User: The target is an RNA-binding protein from Gammaproteobacteria.

Target sequence: MIVADNGLTEGVLAELERALNDHELIKVQLRVAEREDRLAAIEALCQSGRAELVQVIGKMALLYRKNPKPNRNLSNVIRHQG

Starting antibody Fv: VH: QVQLQQSDAELVKPGASVKISCKASGYLSPGSSIHWAKQKPEQGLEWIGYIQRLLDAIKYNEKFKGKATLTADKSSSTAYMQLNSLTSEDSAVYFCKRIPDDHWGQGTTLTVSS VL: DIQMTQSPASLSVSVGETVTITCRASENINGNLAWYQQKQGKSPQLLVYAASNLADGVPSRFSGSGSGTQYSLKINSLQSEDFGSYYCQHYYSAPETFGGGTRLEIK

Computed backbone of the complex, before any changes:
């Protein structure tokens, strides 16, 4: 998913919730020019998503949140455990 | 499953400081956050703040800035909360919890008595 | 700071009844709301996150709903183990404020 300079809009937060529920492990591309603003956005995504920050690589953040009732066809964790 | 073990109850005099620990039983991912909350008898819960090591992120409720200091030991799975300049208003049960999975420690009772 | 107004403050009900507890946020919190149960002398336990998602192991008689500024926790067919205190908490921004709590007592 992508987060731009408009930050954590209602639409971004709804997408975040769906992505974490469906995939559990997600890539977030931060199209935010200033580094300090990118780190603030990552922190806010983790707070709102109640997610673990797994890794930051450049302008990409990897977020994880376990779904107690995962969709085995959509989960990036379950699909990759094979 | 990670469990959080908090340090034992404390009885201290006004003006002292205490350091409450919150130790995970297994690996505590640097990207997890440890949150702290206060609960006085017959009162609700107050959020104090959180610490997350991966971004060096620390957030405080403004009410607790100067009162509480949150730290974490990089070499162990332990987070700490120091409370300074204690008064009777600081007497409470203090909890830690881990995000994302919302596991809570058992609580640490602090009694500040003259 | 976002304030959470939780109601009722206390409720006396019988086993088998349906209970609804509400939380109102002073600003839109976009579904970033959790519900906790706390038994006397124990730590809080997560019931619901993201307004409507049941936490692992929580019985299906619990349900959360709401959006924007208005949120509810519903307990269908109350069981004896459901007595205790309930708290909402938003996690939209810092500080992550709790509601004032609801004490649920057996009639």
């Amino acid at each position: 998913m992508i987060v731009a300079d408009n930050g954590l809009t209602e639409g971004v937060l709804a997408e975040l919730e769906r992505a974490l529920n469906d995939h559990e492990l997600i890539k977030v591309q931060l199209r935010v020019a200033e580094r300090e603003d990118r780190l603030a956005a990552i922190e806010a995504l983790c707070q709102s998503g109640r997610a673990e920050l797994v890794q930051v690589i450049g302008k990409m953040a990897l977020l994880y949140r376990k779904n107690p009732k995962p969709n085995r066809n959509l989960s990036n964790v379950i699909r990759h455990q094979g | 499953q990670v469990q959080l073990q908090q340090s034992d109850a404390e009885l201290v005099k006004p003006g002292a400081s205490v350091k409450i620990s919150c130790k995970a039983s297994g690996y505590l991912s640097p990207g997890s956050s440890i949150h702290w909350a206060k609960q006085k008898p017959e009162q609700g819960l107050e959020w104090i703040g959180y610490i997350q090591r991966l971004l060096d992120a620390i957030k405080y409720n403004e009410k607790f800035k100067g009162k509480a200091t949150l730290t974490a030991d990089k070499s162990s799975s332990t987070a700490y909360m120091q409370l300074n300049s204690l008064t009777s208003e600081d007497s409470a049960v203090y909890f830690c919890k881990r995000i994302p999975d919302d596991h809570w420690g058992q609580g640490t009772t602090l009694t500040v008595s003259s | 700071d976002i304030q959470m107004t939780q109601s009722p403050a206390s409720l006396s009900v019988s086993v088998g009844e349906t209970v609804t507890i509400t939380c109102r946020a002073s600003e839109n919190i976009n579904g970033n709301l959790a519900w906790y149960q706390q038994k006397q002398g124990k730590s809080p336990q997560l019931l619901v996150y993201a307004a409507s998602n049941l936490a692992d192991g929580v019985p299906s008689r619990f349900s959360g709903s709401g959006s924007g500024t208005q949120y509810s926790l519903k307990i269908n067919s109350l069981q004896s183990e459901d007595f205790g205190s309930y708290y909402c908490q938003h996690y939209y921004s810092a500080p992550e404020t709790f509601g004032g709590g609801t004490r649920l007592e057996i009639k």

Expert: All structures and outcomes here are computed predictions, and none comes from an assay.

User: Round one is H:Y50L, with sequential numbering along each chain, H: for heavy, L: for light and no prefix for the target. The tyrosine lies against helical E43 and hydrogen bonds to it. What happens?

Expert: The substitution is predicted to be tolerated, and the starting design stays. Leucine cannot make the hydrogen bond but still touches E43, so that bond seems dispensable.

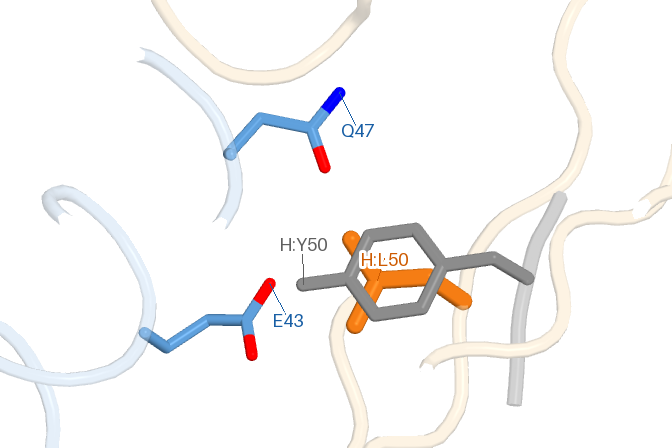
H:Y50L near E43 and Q47, with the old side chain gray, the new one orange and target residues blue. Only one of the repeated predictions is pictured each time, with dashes for its possible hydrogen bonds; the description keeps to bonds found in a majority of the models.

User: What about H:L55K in CDR-H2, where leucine rests against I42, E43 and L53?

Expert: It is predicted to be severely damaging. The variant has no reliable pose, so its contacts are unknown. A charge may be costly beside the hydrophobic I42 and L53, even with E43 nearby.

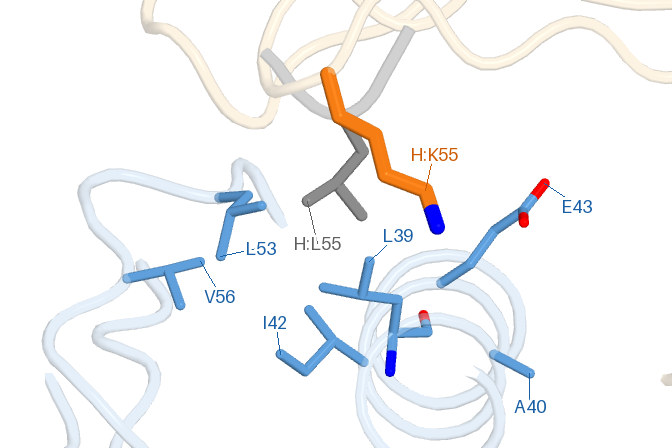
H:L55K overlaid on the earlier pose, near L39, I42, E43 and L53.

User: L:S93 in CDR-L3 only grazes Q47. How does L:S93A fare?

Expert: The prediction is that it is tolerated, without a gain. Alanine grazes Q47 too, suggesting that the hydroxyl contributes little.

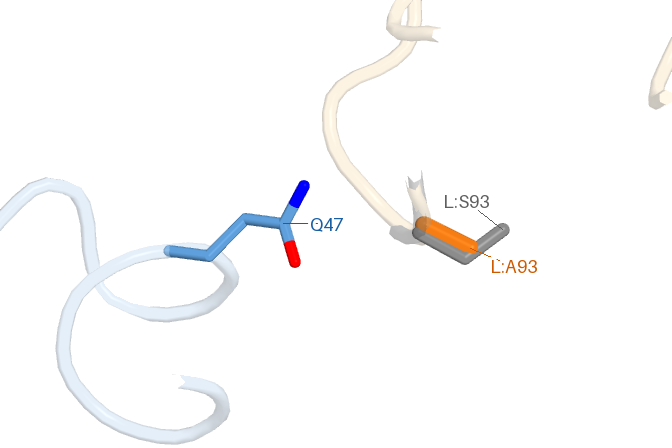
L:S93A beside Q47.

User: And L:E96W? This CDR-L3 glutamate contacts Q47 and hydrogen bonds to it.

Expert: That is predicted to be damaging. The antibody adopts a different pose, with tryptophan against strand residue V54. The large ring probably cannot fit the polar site that glutamate occupies.

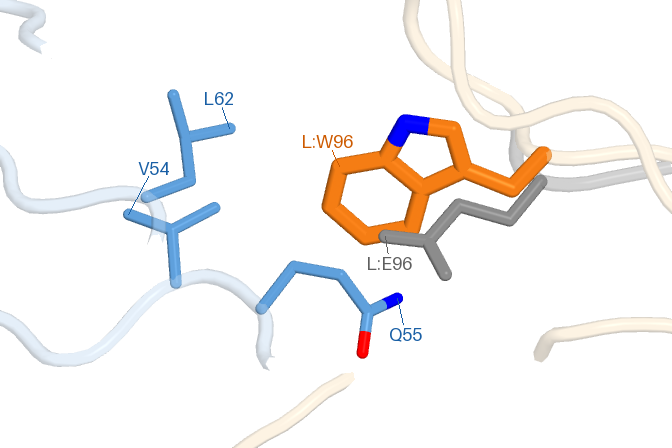
L:E96W near V54, Q55 and L62, with the old binder overlaid on the new pose.

User: What does H:L55Q do to the leucine's contacts with I42, E43 and L53?

Expert: It is predicted to be advantageous and gives the best design so far. Glutamine keeps all three contacts and adds hydrogen bonds to the backbone of L39 and E43. Unlike lysine, it offers polar bonding without a charge, which may explain the difference. Meanwhile, R50 switches its salt bridge from H:D102 to L:E96.

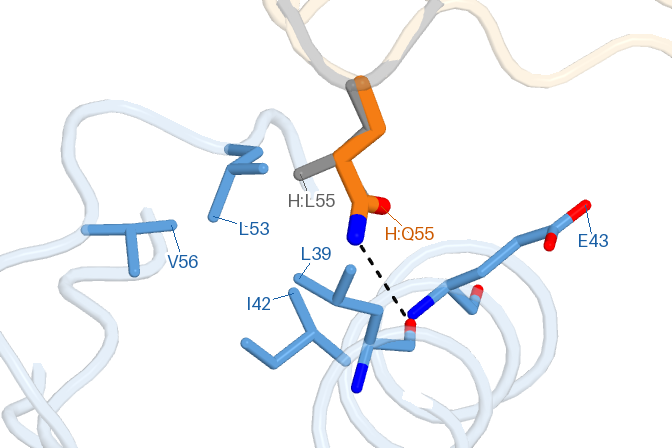
H:L55Q among L39, I42, E43 and L53.

User: Building on H:L55Q, what about L:N53D? The CDR-L2 asparagine hydrogen bonds to E17.

Expert: Here the substitution is predicted to be very damaging. Aspartate bonds to N21 but puts a negative charge near E17, and that repulsion is the likely cause. The pose shifts, and H:Q55 loses its bond to the E43 backbone.

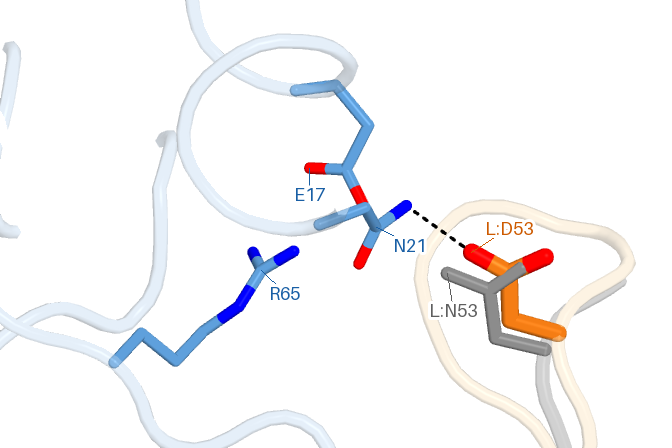
L:N53D near E17, N21 and R65.

User: H:H35 in CDR-H1 hydrogen bonds to Q47. What comes of H:H35Q?

Expert: It is predicted to be damaging. Glutamine keeps the bond, although H:Q55 no longer rests against E43. The contacts do not clearly explain the decline.

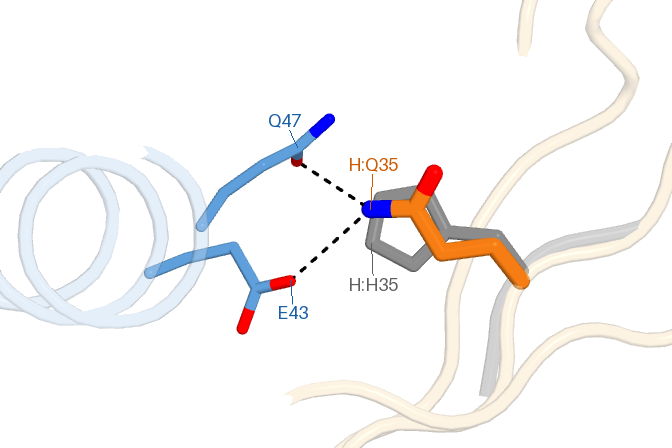
H:H35Q near E43 and Q47, with the old binder overlaid on the new pose.

User: How about L:A50I in CDR-L2, where alanine makes only faint contact with E17?

Expert: This one is predicted to be tolerated and is not kept. Isoleucine reaches L13 and S48, and the pose shifts. H:S33 and H:H35 gain hydrogen bonds to E43, while H:G31, H:Y50 and H:Q55 lose theirs to L53, E43 and L39, respectively. Gains and losses may cancel.

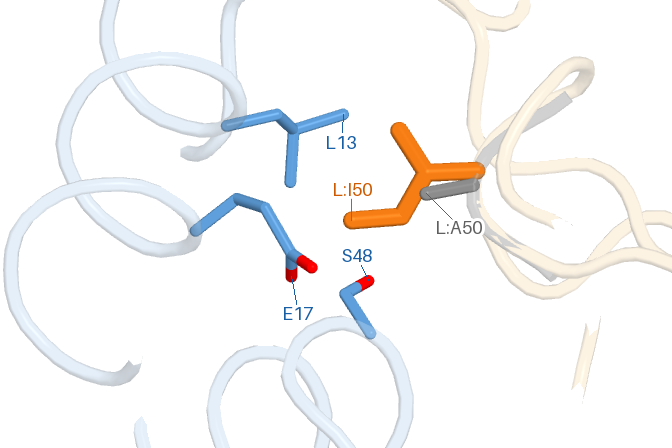
L:A50I near L13, E17 and S48, with the old binder overlaid on the new pose.

User: In CDR-H3, H:I99 leans on loop residue R50. What does H:I99L do?

Expert: Small as the change is, it is predicted to be damaging. Leucine only brushes Q47 and R50, and the R50 salt bridge returns from L:E96 to H:D102. Isoleucine's branching close to the backbone probably fits this spot better.

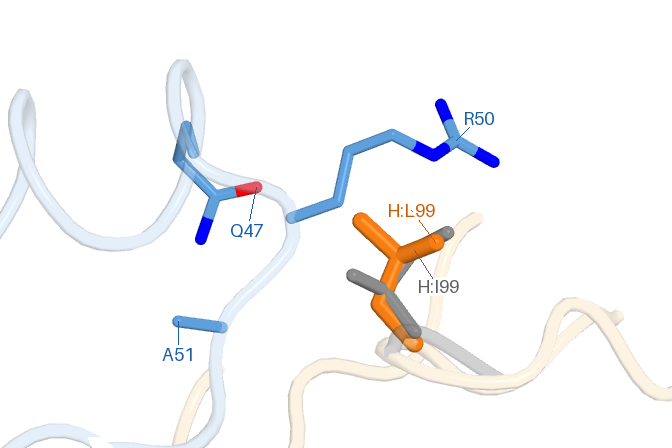
H:I99L near Q47, R50 and A51.

User: L:N32 in CDR-L1 now has little contact with L13 and S48. What about L:N32L?

Expert: It is predicted to be advantageous, and joins H:L55Q in the best design so far. Leucine nestles against L8 and L13, a hydrophobic patch that likely suits it better than an amide.

The pose shifts with the same exchange of hydrogen bonds seen for L:A50I, so H:S33 and H:H35 now hold E43. Since that exchange brings no net gain with L:A50I, the leucine's own packing is the more plausible explanation.

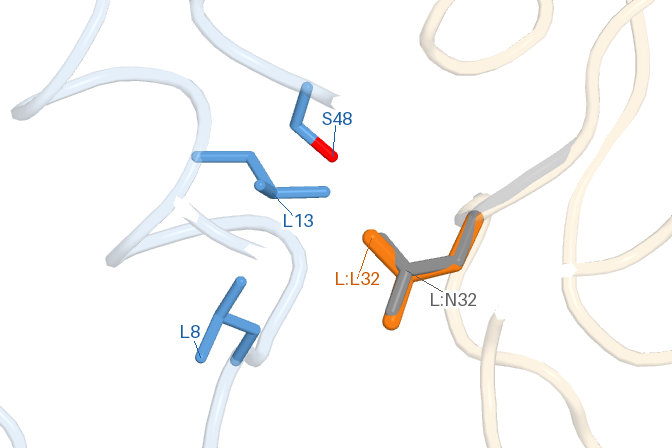
L:N32L near L8, L13 and S48, with the old binder overlaid on the new pose.

User: With both substitutions in place, what does H:P30E do? This CDR-H1 proline has no consistent contact with the target.

Expert: The change is predicted to be tolerated, with no benefit. Glutamate finds no lasting partner either, so the position seems to lie outside the interface.

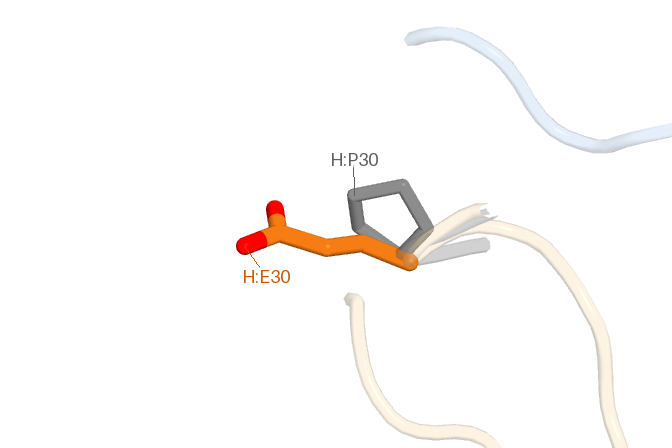
H:P30E, with no target residue close enough to draw.

User: H:L54 in CDR-H2 lies against the target's strand residues L53 and Q55. How does H:L54F fare?

Expert: It is predicted to be damaging. Phenylalanine contacts L39, I42 and L53, but the pose shifts, and H:S33 and H:H35 bond to Q47 in place of E43. The larger ring may push the antibody out of a better fit.

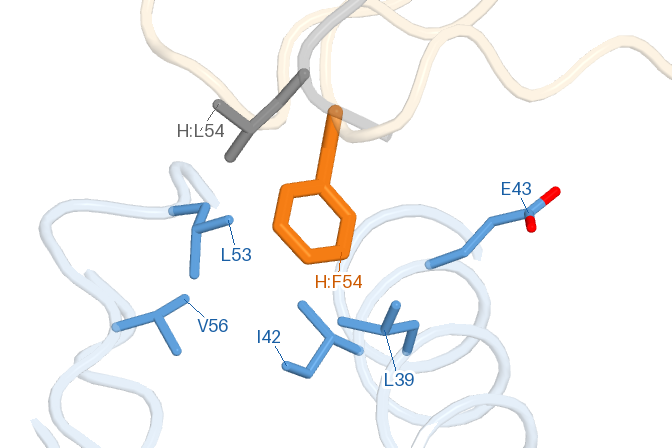
H:L54F near L39, I42 and L53, with the old binder overlaid on the new pose.

User: What about H:D102E in CDR-H3, where aspartate now just skims Q47 and R50?

Expert: It is predicted to be tolerated, leaving the best design so far unchanged. The longer side chain forms a salt bridge with R50, but the pose shifts and H:S33 and H:H35 again trade E43 for Q47. That rearrangement may offset the bridge.

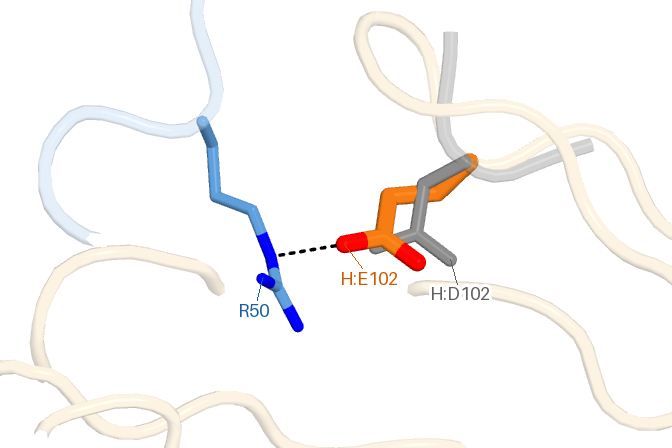
H:D102E beside R50, with the old binder overlaid on the new pose.

User: L:A50 now lightly touches S48. What happens with L:A50Q?

Expert: Like isoleucine before it, glutamine is predicted to be tolerated, and alanine stays. It makes only glancing contact with L13 and S48, so this position appears to have room to spare.

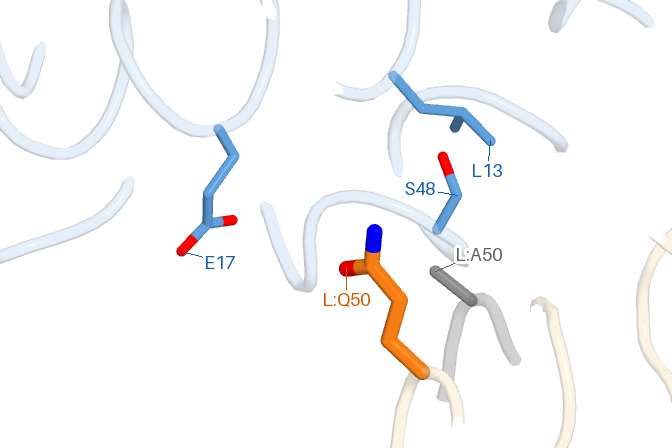
L:A50Q near L13, E17 and S48.

User: And H:K97Y, at the base of CDR-H3? The lysine hardly reaches Q47.

Expert: The substitution is predicted to be damaging. Tyrosine makes no stable target contact, and hydrogen bonds from the H:D101 backbone to R50 and from L:Y91 to S48 disappear, though others form. The effect may be indirect, through the shape of the loop.

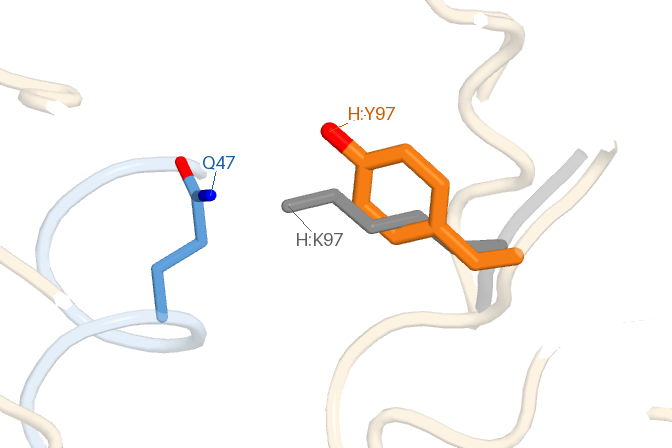
H:K97Y near Q47.

User: What does H:Y50L do in the present design, where tyrosine touches E43 without a hydrogen bond?

Expert: This time it is predicted to be advantageous, and it is carried forward. Leucine keeps the E43 contact. Elsewhere, the H:P100 backbone bonds to R50, H:D102 bonds to Q47 and L:L32 reaches A44, while H:S29 loses its bond to E52.

In round one the same substitution costs a hydrogen bond. Here there is none to lose, and the smaller side chain may let the surfaces settle together.

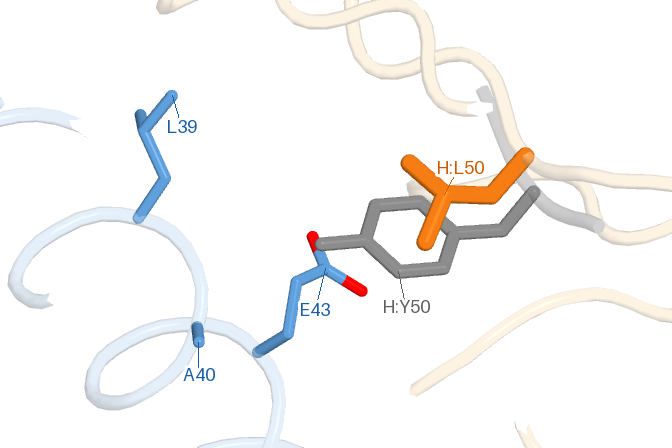
H:Y50L near L39, A40 and E43.

User: On that background, what about H:S33D? The CDR-H1 serine hydrogen bonds to E43.

Expert: It is predicted to be damaging. Aspartate scarcely touches E43, and both the H:K59 salt bridge to E36 and the H:D102 bond to Q47 are lost. Replacing a hydrogen bond donor with a negative charge beside a glutamate is the probable cause.

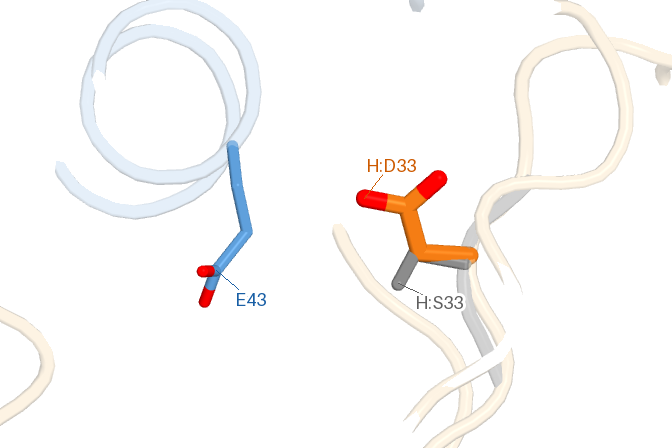
H:S33D beside E43.

User: H:P100 in CDR-H3 sits against C46, R50, A51 and E52, and its backbone bonds to R50. What does H:P100R do?

Expert: The change is predicted to be damaging. Arginine keeps the backbone bond and touches R50 and A51, but loses C46 and E52. The H:D101 backbone also lets go of R50. Proline's compact, rigid ring probably both fills this site and shapes the loop.

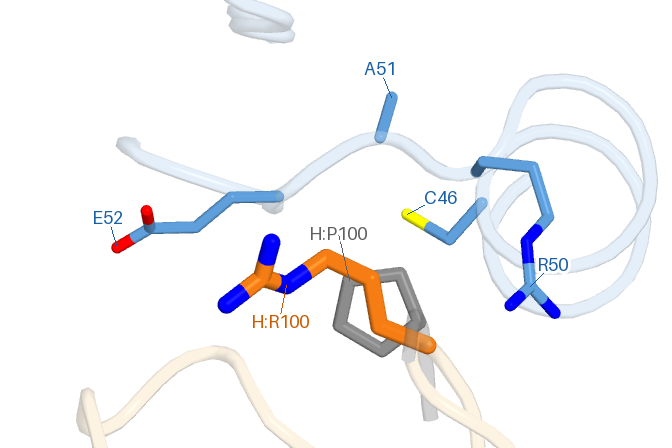
H:P100R near C46, R50, A51 and E52.

User: Which design is best overall, and what does this target want from a binder?

Expert: The best combines H:L55Q, L:N32L and H:Y50L. It is predicted to be far better than the start, with a confidently modelled interface.

Final sequence: VH: QVQLQQSDAELVKPGASVKISCKASGYLSPGSSIHWAKQKPEQGLEWIGLIQRLQDAIKYNEKFKGKATLTADKSSSTAYMQLNSLTSEDSAVYFCKRIPDDHWGQGTTLTVSS VL: DIQMTQSPASLSVSVGETVTITCRASENINGLLAWYQQKQGKSPQLLVYAASNLADGVPSRFSGSGSGTQYSLKINSLQSEDFGSYYCQHYYSAPETFGGGTRLEIK

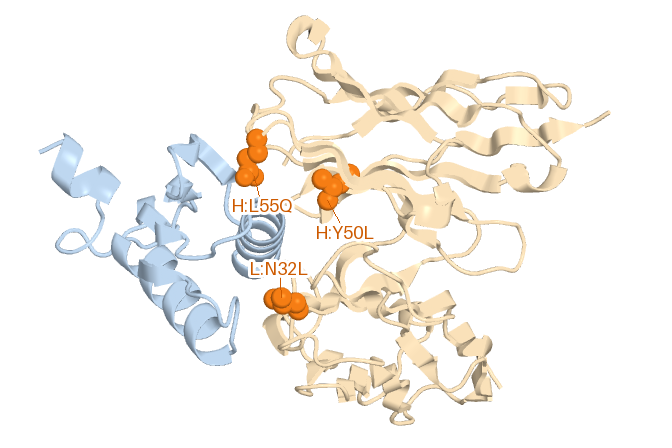
The final complex, with the target pale blue, the binder pale orange and side chains that differ from the start as orange spheres.

The predictions favor a binder that covers the helix running from R35 to S48, the following loop and the adjoining strand. Around E43, they favor the hydrogen bond donors H:S33 and H:H35, with leucine at H:50 once L:L32 is present. H:K59 pairs with E36, and H:R98 with E52, though neither position is tested by substitution.

At H:55 they favor neutral glutamine, which in the final pose lies against I42 and V56 and bonds through its backbone to R35. Moderately sized hydrophobic side chains suit the other main sites: L:L32 on L8, L13 and A44, H:L54 on L53 and Q55, H:I99 on C46 and Q47, and H:P100 on C46 and the R50 loop. H:30, L:50 and L:93 accept the substitutions tried.

The predictions argue against acids at L:53 and H:33, which face target glutamates, against basic residues at H:55 and H:100, and against aromatic rings at H:54, H:97 and L:96. An added salt bridge to R50 is not enough by itself to improve predicted binding.